The binder covers the C-terminal end of an archaeal TusC, a sulfurtransferase complex subunit, where a helix leads through a short loop into a strand. This surface offers both hydrophobic side chains and backbone groups available for hydrogen bonding. All structures and binding outcomes described here are computed predictions, and none comes from an experiment.

Target sequence: MMDFTERKVLILVSNKPFGKITAAEGWRAAVGMFGMDHESQLLFIGDGVYGLMKDQDIVPIRMFKSTFESFDGIISASKKSLEERNIDASEIFEEVQILEEAEVAKTLIENEVIISF

Starting binder, a nanobody (VHH): QVQLVESGGALVQPGGSLRLSCAASGFISSIRSLRWYRQAPGKEREWVAGILIRQGATSYEDSVKGRFTISRDDARNTVYLQMNSLKPEDTAVYYCAALAALPDDPNIFYLYWGQGTQVTVSS

This is the structural model for those sequences.
């Protein structure tokens, strides 16, 4: 069997989703990577963590989020970013893995491609 | 756009130490991380260690933790890999890689590779 050059792709979301199209594009890009036979994961840091709030209009992202999760895609958030914004774990989507800073750094270093939003 | 030059590879006895250097030039302002990979004969290239340039955070593959240390000299745009307690299993060509932005799109980061430097750990 031929071994493709699969890339580990990190979709990094650091911009606030409301009033910006980039957060929706991040979810769409993450889904698209699976269609391109790549492994992808989402990491939310900084103001990007607002895109994980349960109390938001999720219509723009709902289909992409559902599709990404159907591929067993990993969704992660920086614990430091959440704490700095006084966001409790109960306020974000339950599927999200909350990462310590050492784990965030490892994620940023281990992926072969980063596409940031 | 980014050029990387490794140096410091040598033959060393088990238990010995070696320091590798990776000097970056060109469009270096876009470099997000510098990393070391290695490739042993007959194996695929594998990640060893890395540093986030702006944050200074480091991460290491489990088999080298405690033995290898990344440091840097920002004035020279150079990252070092200090390798202590070397084992025959560490024998490989070591490559420096930089995760840096594409010239035409600052939101997309790709790996740029150096030429490699040979490290041999043998009695």
């Amino acid at each position: 069997m031929m071994d493709f050059t699969e890339r580990k792709v990190l979709i990094l979301v650091s911009n606030k989703p409301f009033g910006k199209i980039t957060a929706a594009e991040g979810w769409r890009a993450a889904v698209g990577m699976f269609g391109m036979d790549h492994e992808s994961q989402l990491l939310f840091i900084g103001d990007g963590v607002y895109g994980l709030m349960k109390d938001q209009d999720i219509v723009p992202i709902r289909m992409f989020k559902s599709t990404f999760e159907s591929f067993d895609g990993i969704i992660s958030a920086s614990k430091k970013s959440l704490e700095e914004r006084n966001i409790d774990a109960s306020e974000i989507f339950e599927e999200v893995q909350i990462l310590e800073e050492a784990e965030v750094a490892k994620t940023l270093i281990e992926n072969e491609v980063i596409i940031s939003f | 756009q980014v050029q990387l030059v490794e140096s410091g590879g040598a033959l060393v006895q088990p238990g010995g130490s070696l320091r590798l250097s990776c000097a970056a030039s060109g469009f270096i302002s876009s470099i997000r991380s510098l990393r070391w990979y290695r490739q042993a004969p007959g194996k695929e290239r594998e990640w060893v260690a890395g540093i986030l340039i702006r944050q200074g955070a480091t991460s290491y593959e489990d088999s080298v933790k405690g033995r290898f240390t990344i440091s840097r000299d920002d004035a020279r745009n150079t990252v070092y890999l200090q390798m202590n307690s070397l084992k025959p299993e560490d024998t490989a060509v070591y490559y420096c890689a930089a995760l840096a932005a594409l010239p035409d799109d600052p939101n997309i980061f790709y790996l740029y590779w150096g030429q490699g430097t040979q490290v041999t750990v043998s009695s």

Residues are numbered sequentially along each chain, not by an antibody scheme. In the starting design, binder W47 and L52 rest against the target helix, and binder R35 hydrogen-bonds to the backbone where that helix ends. CDR3 lies along the target strand. Each candidate is made from and compared with the reference, meaning the best design so far, initially the starting one.

Candidate 1 carries N107S in CDR3, where the backbone of binder N107 hydrogen-bonds with target S116. It is predicted to bind more weakly than the reference. The model gives no reliable placement for it, but since the original bonding uses the backbone, the asparagine side chain may matter indirectly, by shaping the loop.

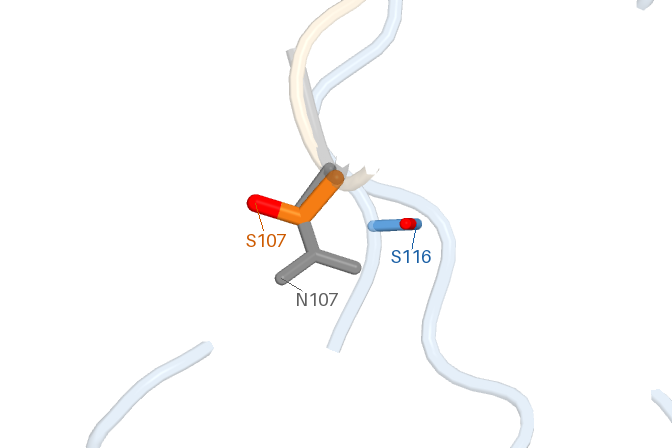
Binder mutation N107S beside target S116, with the old side chain in gray, the new one in orange and the target in blue. Each close-up shows one of several predicted models, with close polar atoms joined by dashes; the text counts only contacts that most of the models share.

Candidate 2, N107G, removes the side chain from the same partner of target S116. Predicted binding is again weaker, and the pose is uncertain. Glycine can still form backbone hydrogen bonds, but its flexibility may make the loop costlier to order.

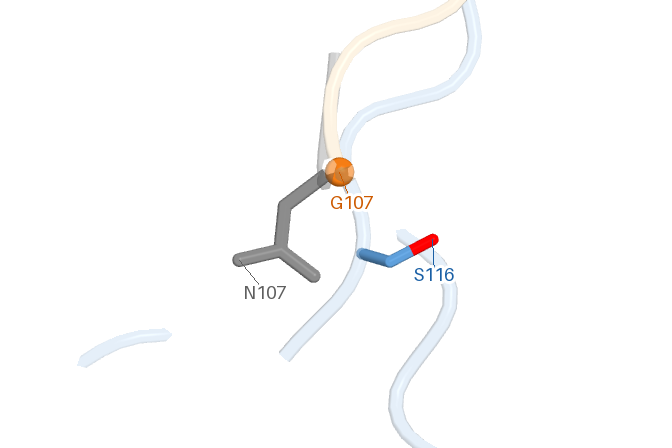
Binder mutation N107G beside target S116.

Candidate 3 combines N107Q, opposite target S116, with F109V, at a CDR3 residue that lies against target I114 and pairs with its backbone. The combination is predicted to bind more weakly. No dependable structure emerges, and the effects of the longer amide and the missing ring cannot be separated.

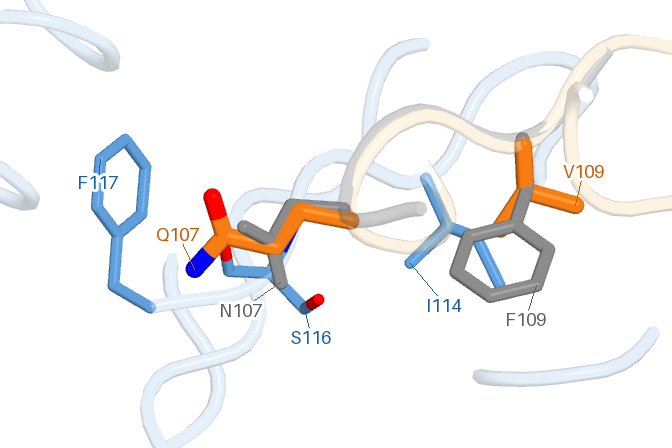
Binder mutations N107Q and F109V with target I114, S116 and F117.

In candidate 4, L52T replaces a CDR2 leucine nestled against A105, L108 and I109 of the target helix. Weaker binding is predicted. The new contacts are unresolved, but a shorter, more polar threonine probably covers this nonpolar patch less well.

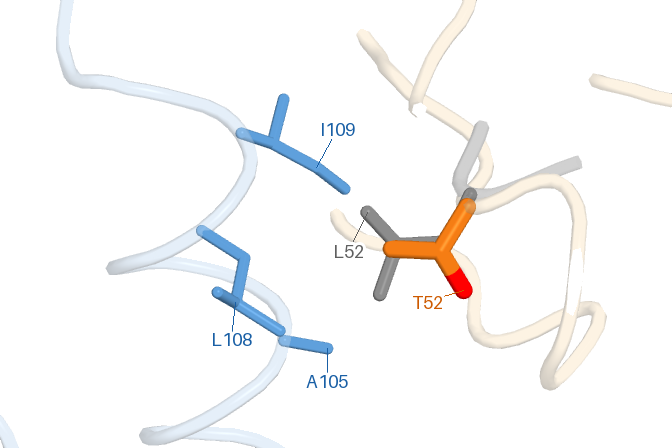
Binder mutation L52T with target A105, L108 and I109.

Candidate 5 pairs S59T in CDR2 with I108A in CDR3. The serine grazes target K106 and I109, and the isoleucine brushes target I114 and I115. This candidate is predicted to bind more weakly, so the starting design remains the reference. Its pose is unsettled, and either mutation could be responsible.

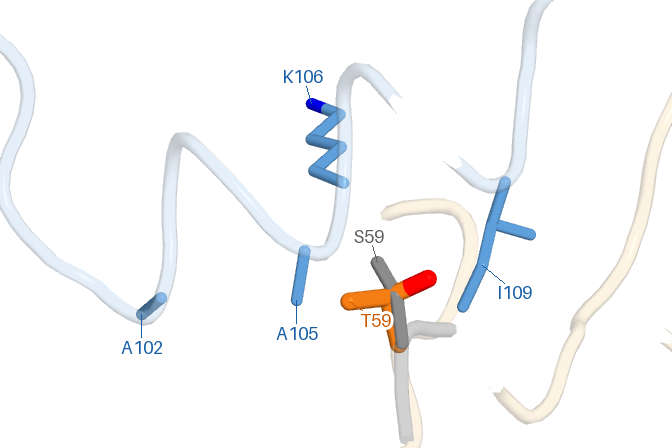
Binder mutation S59T with target A102, A105, K106 and I109.

Candidate 6 introduces L102P and Y110E, both in CDR3. Binder L102 has no lasting contact with the target, while Y110 leans on target V113. The pair is predicted to bind more tightly and becomes the reference. Binder E110 keeps the contact with V113 and adds a salt bridge to target R7, and P102 makes no consistent contact. Charge pairing is a plausible reason for the gain, although this comparison isolates neither mutation.

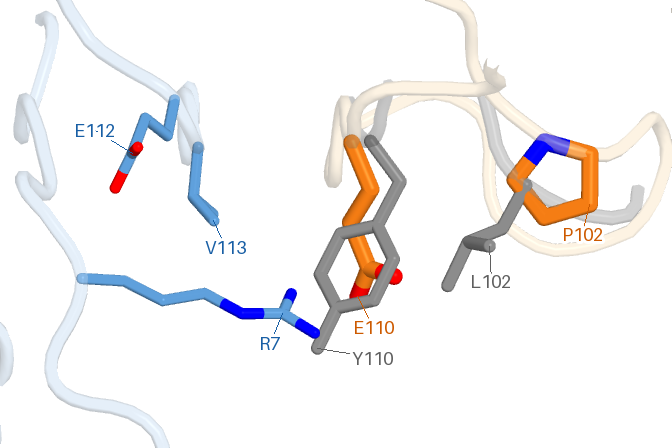
Binder mutations Y110E and L102P with target R7, E112 and V113.

Candidate 7 applies N107S to the new reference, in which binder N107 still pairs with the backbone of target S116. Predicted binding weakens. The serine only skims target I114, I115 and S116, without the hydrogen bond, and binder I108 loses its packing against target I115. This suggests that the neighboring stretch of CDR3 loosens from the strand.

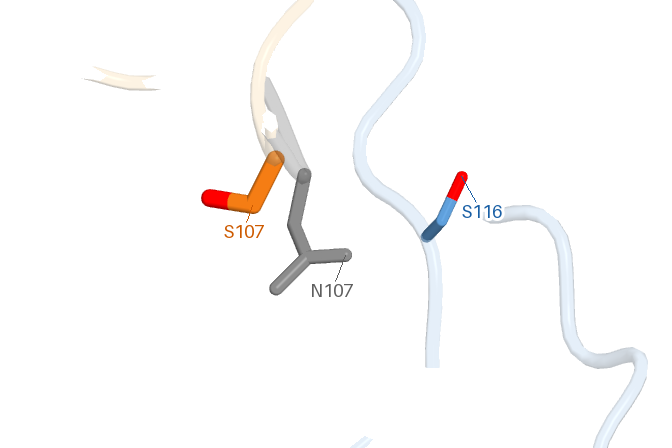
Binder mutation N107S near target S116.

In candidate 8, E110R reverses the charge of the residue that bridges to target R7 and rests on V113. It is predicted to bind about as tightly as the reference, which is retained. The arginine has no salt bridge and makes only glancing contact with target E112 and V113. The bridge therefore seems dispensable, which weakens charge pairing as the explanation for candidate 6.

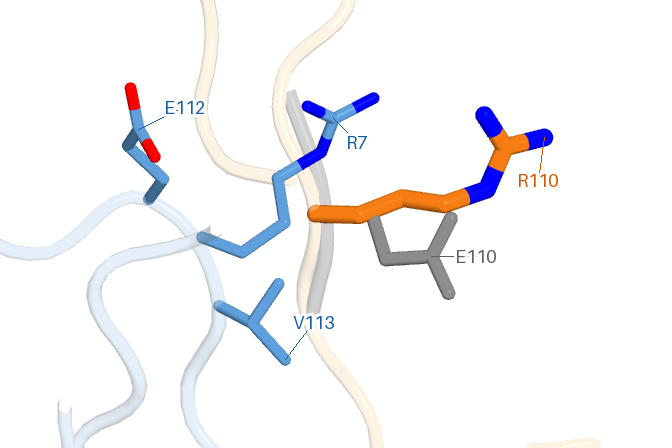
Binder mutation E110R with target R7, E112 and V113.

Candidate 9 joins T58W in CDR2 with F109V. Binder T58 lightly contacts target I109, and F109 meets target I114 through both packing and backbone bonding. The result is predicted to bind much more weakly, and it cannot be placed reliably. Crowding by tryptophan, lost aromatic packing or both may contribute.

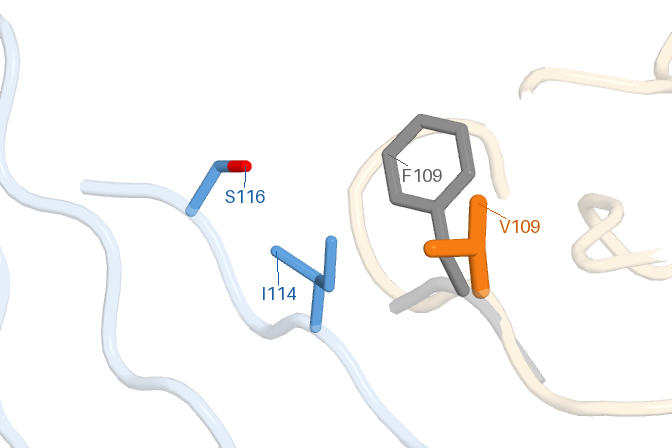
Binder mutation F109V with target I114 and S116.

Candidate 10 places N107T at the position paired with target S116. It is predicted to bind more weakly, even though threonine preserves the backbone hydrogen bond. The contacts do not explain the loss, though a branched side chain may suit the loop's conformation less well.

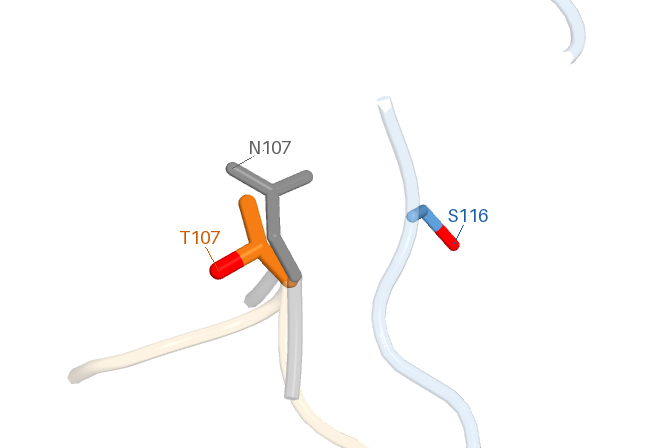
Binder mutation N107T beside target S116.

Candidate 11 makes L34M in CDR1, at a residue with no persistent target contact. Tighter binding is predicted, and the mutation is carried forward in the reference. Methionine has no persistent contact either, so the effect is presumably indirect, perhaps through internal packing next to binder R35.

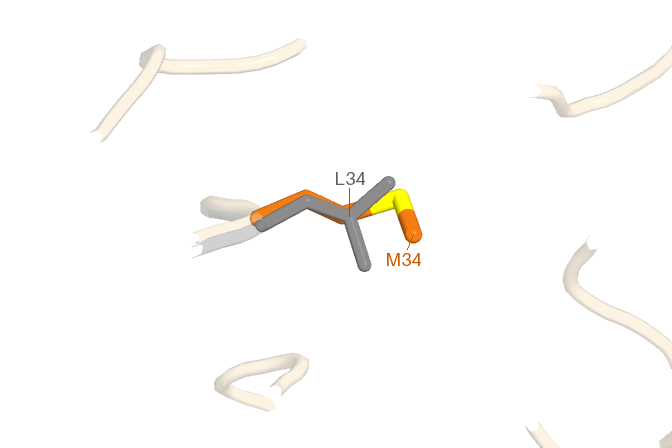
Binder mutation L34M, with no target residue near enough to be drawn.

Candidate 12 combines R35H with N107Y. Binder R35, in CDR1, hydrogen-bonds to the backbone of target L108, I109 and N111 and lies against I109, while binder N107 pairs with target S116. Predicted binding is far weaker, with no trustworthy pose. Histidine lacks the reach and dependable positive charge that suit arginine to the end of a helix, but the tyrosine may share the blame.

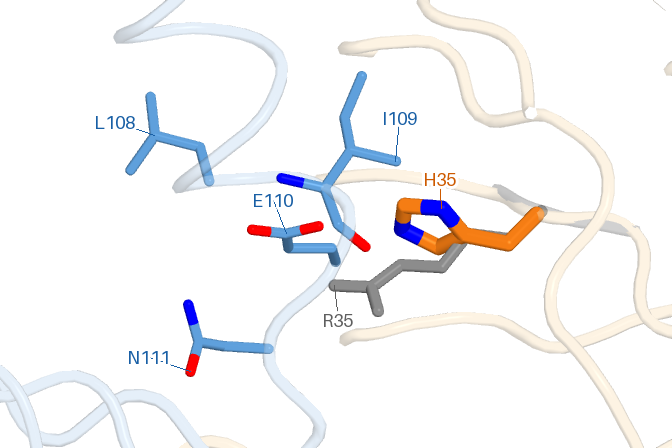
Binder mutation R35H, laid onto the earlier design's pose, with target L108, I109, E110 and N111.

Candidate 13 repeats N107T opposite target S116, now with binder M34 present. It too is predicted to bind more weakly. The backbone bond survives, but binder F109 no longer packs against target I114, consistent with position 107 influencing how its neighbors sit.

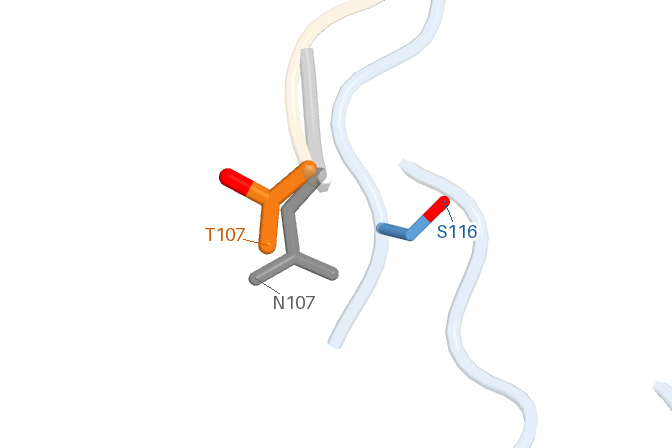
Binder mutation N107T near target S116.

In candidate 14, L52S shortens the side chain that covers target A105, L108 and I109. This variant is predicted to bind far more weakly, and its position on the target is unclear. Together with L52T, it suggests that the patch needs hydrophobic bulk, of which serine supplies even less than threonine.

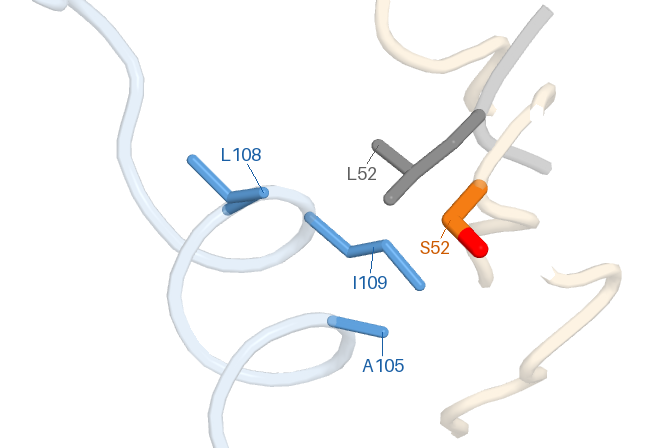
Binder mutation L52S with target A105, L108 and I109.

Candidate 15 carries A101P, at a CDR3 position without regular target contact. Predicted binding is essentially unchanged, and the reference keeps alanine. Proline gains no stable contact, and the loop appears to tolerate its restricted backbone.

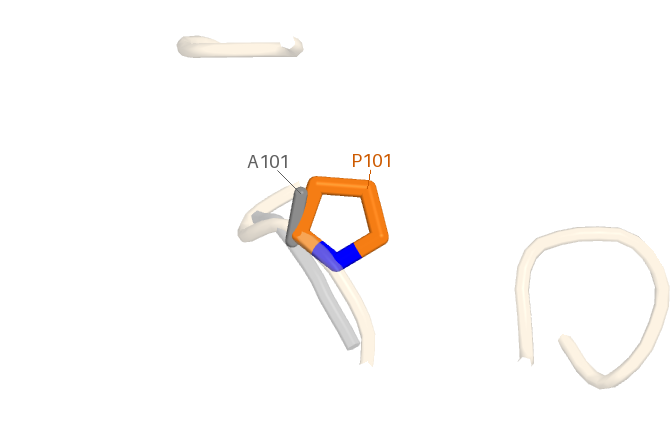
Binder mutation A101P, with no target residue near enough to be drawn.

Candidate 16, A57F, enlarges a CDR2 residue that just reaches target A105 and I109. It is predicted to bind more weakly. The ring settles against target A102 and A105, but binder F109 loses its packing with target I114. Extra bulk at the helix may shift the binder at the expense of its fit along the strand.

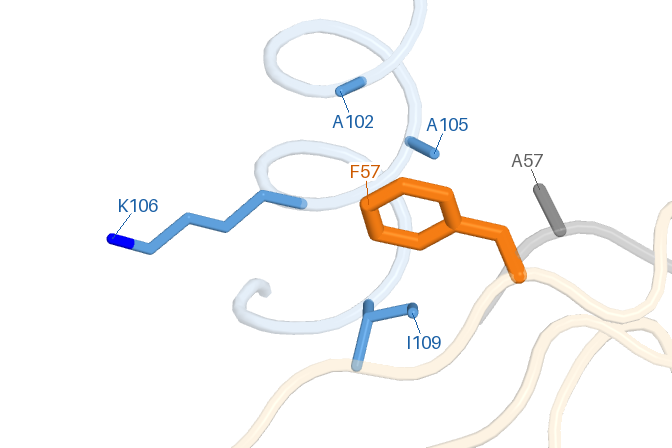
Binder mutation A57F with target A102, A105, K106 and I109.

Candidate 17, P102L, restores the starting leucine in place of a CDR3 proline that has no sustained target contact. It is predicted to bind more tightly and becomes the reference. Leucine also lacks such contact, so the interface offers no direct explanation. The result suggests that Y110E, more than the proline, drove the gain in candidate 6, although binder M34 was absent there.

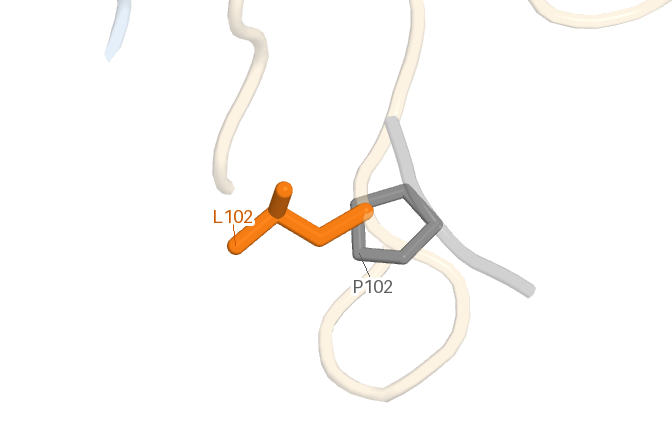
Binder mutation P102L, with no target residue near enough to be drawn.

Candidate 17 is the best of the series. It differs from the start by L34M and Y110E and is predicted to bind far more tightly, with moderate confidence in the modelled interface. In that model, binder S59 rests against target K106 and binder I108 against target I115. Binder F109 retains its backbone bond to target I114 without clear packing, and binder E110 contacts target V113 without the salt bridge to R7.

Final binder sequence: QVQLVESGGALVQPGGSLRLSCAASGFISSIRSMRWYRQAPGKEREWVAGILIRQGATSYEDSVKGRFTISRDDARNTVYLQMNSLKPEDTAVYYCAALAALPDDPNIFELYWGQGTQVTVSS

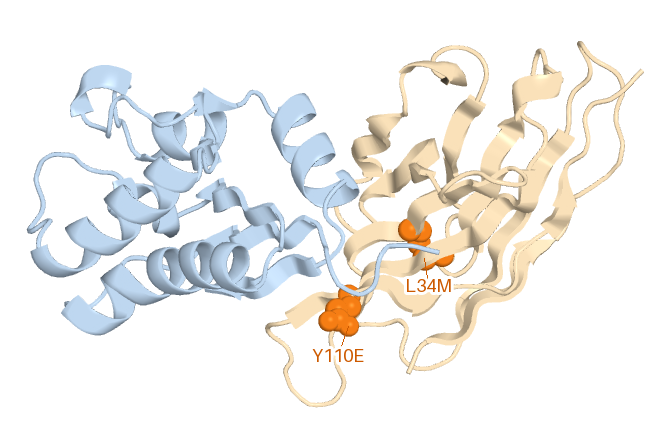
The final complex, with the target in pale blue, the binder in pale orange and side chains that differ from the start as orange spheres.

Against this target, the predictions favor a binder that combines hydrophobic cover with hydrogen bonds to the backbone. At the helix, they favor a nonpolar side chain of leucine's size at binder position 52. Every reference also keeps the aromatic framework residue W47 against target I109 and E110 and the long hydrogen-bond donor R35 at the helix end, though neither is varied alone. Along the strand, binder N107 and F109 pair with the backbone of target S116 and I114, supported by nonpolar binder residues L99, I108 and L111. Asparagine is preferred at 107 over every single substitution tried. Binder position 110 accepts glutamate or arginine, and away from the contacts, methionine is favored over leucine at 34 and leucine over proline at 102. The predictions argue against small polar residues at 52 and a bulky ring at 57. They also disfavor the paired mutations involving R35H, T58W, S59T, I108A or F109V, whose individual costs remain unknown.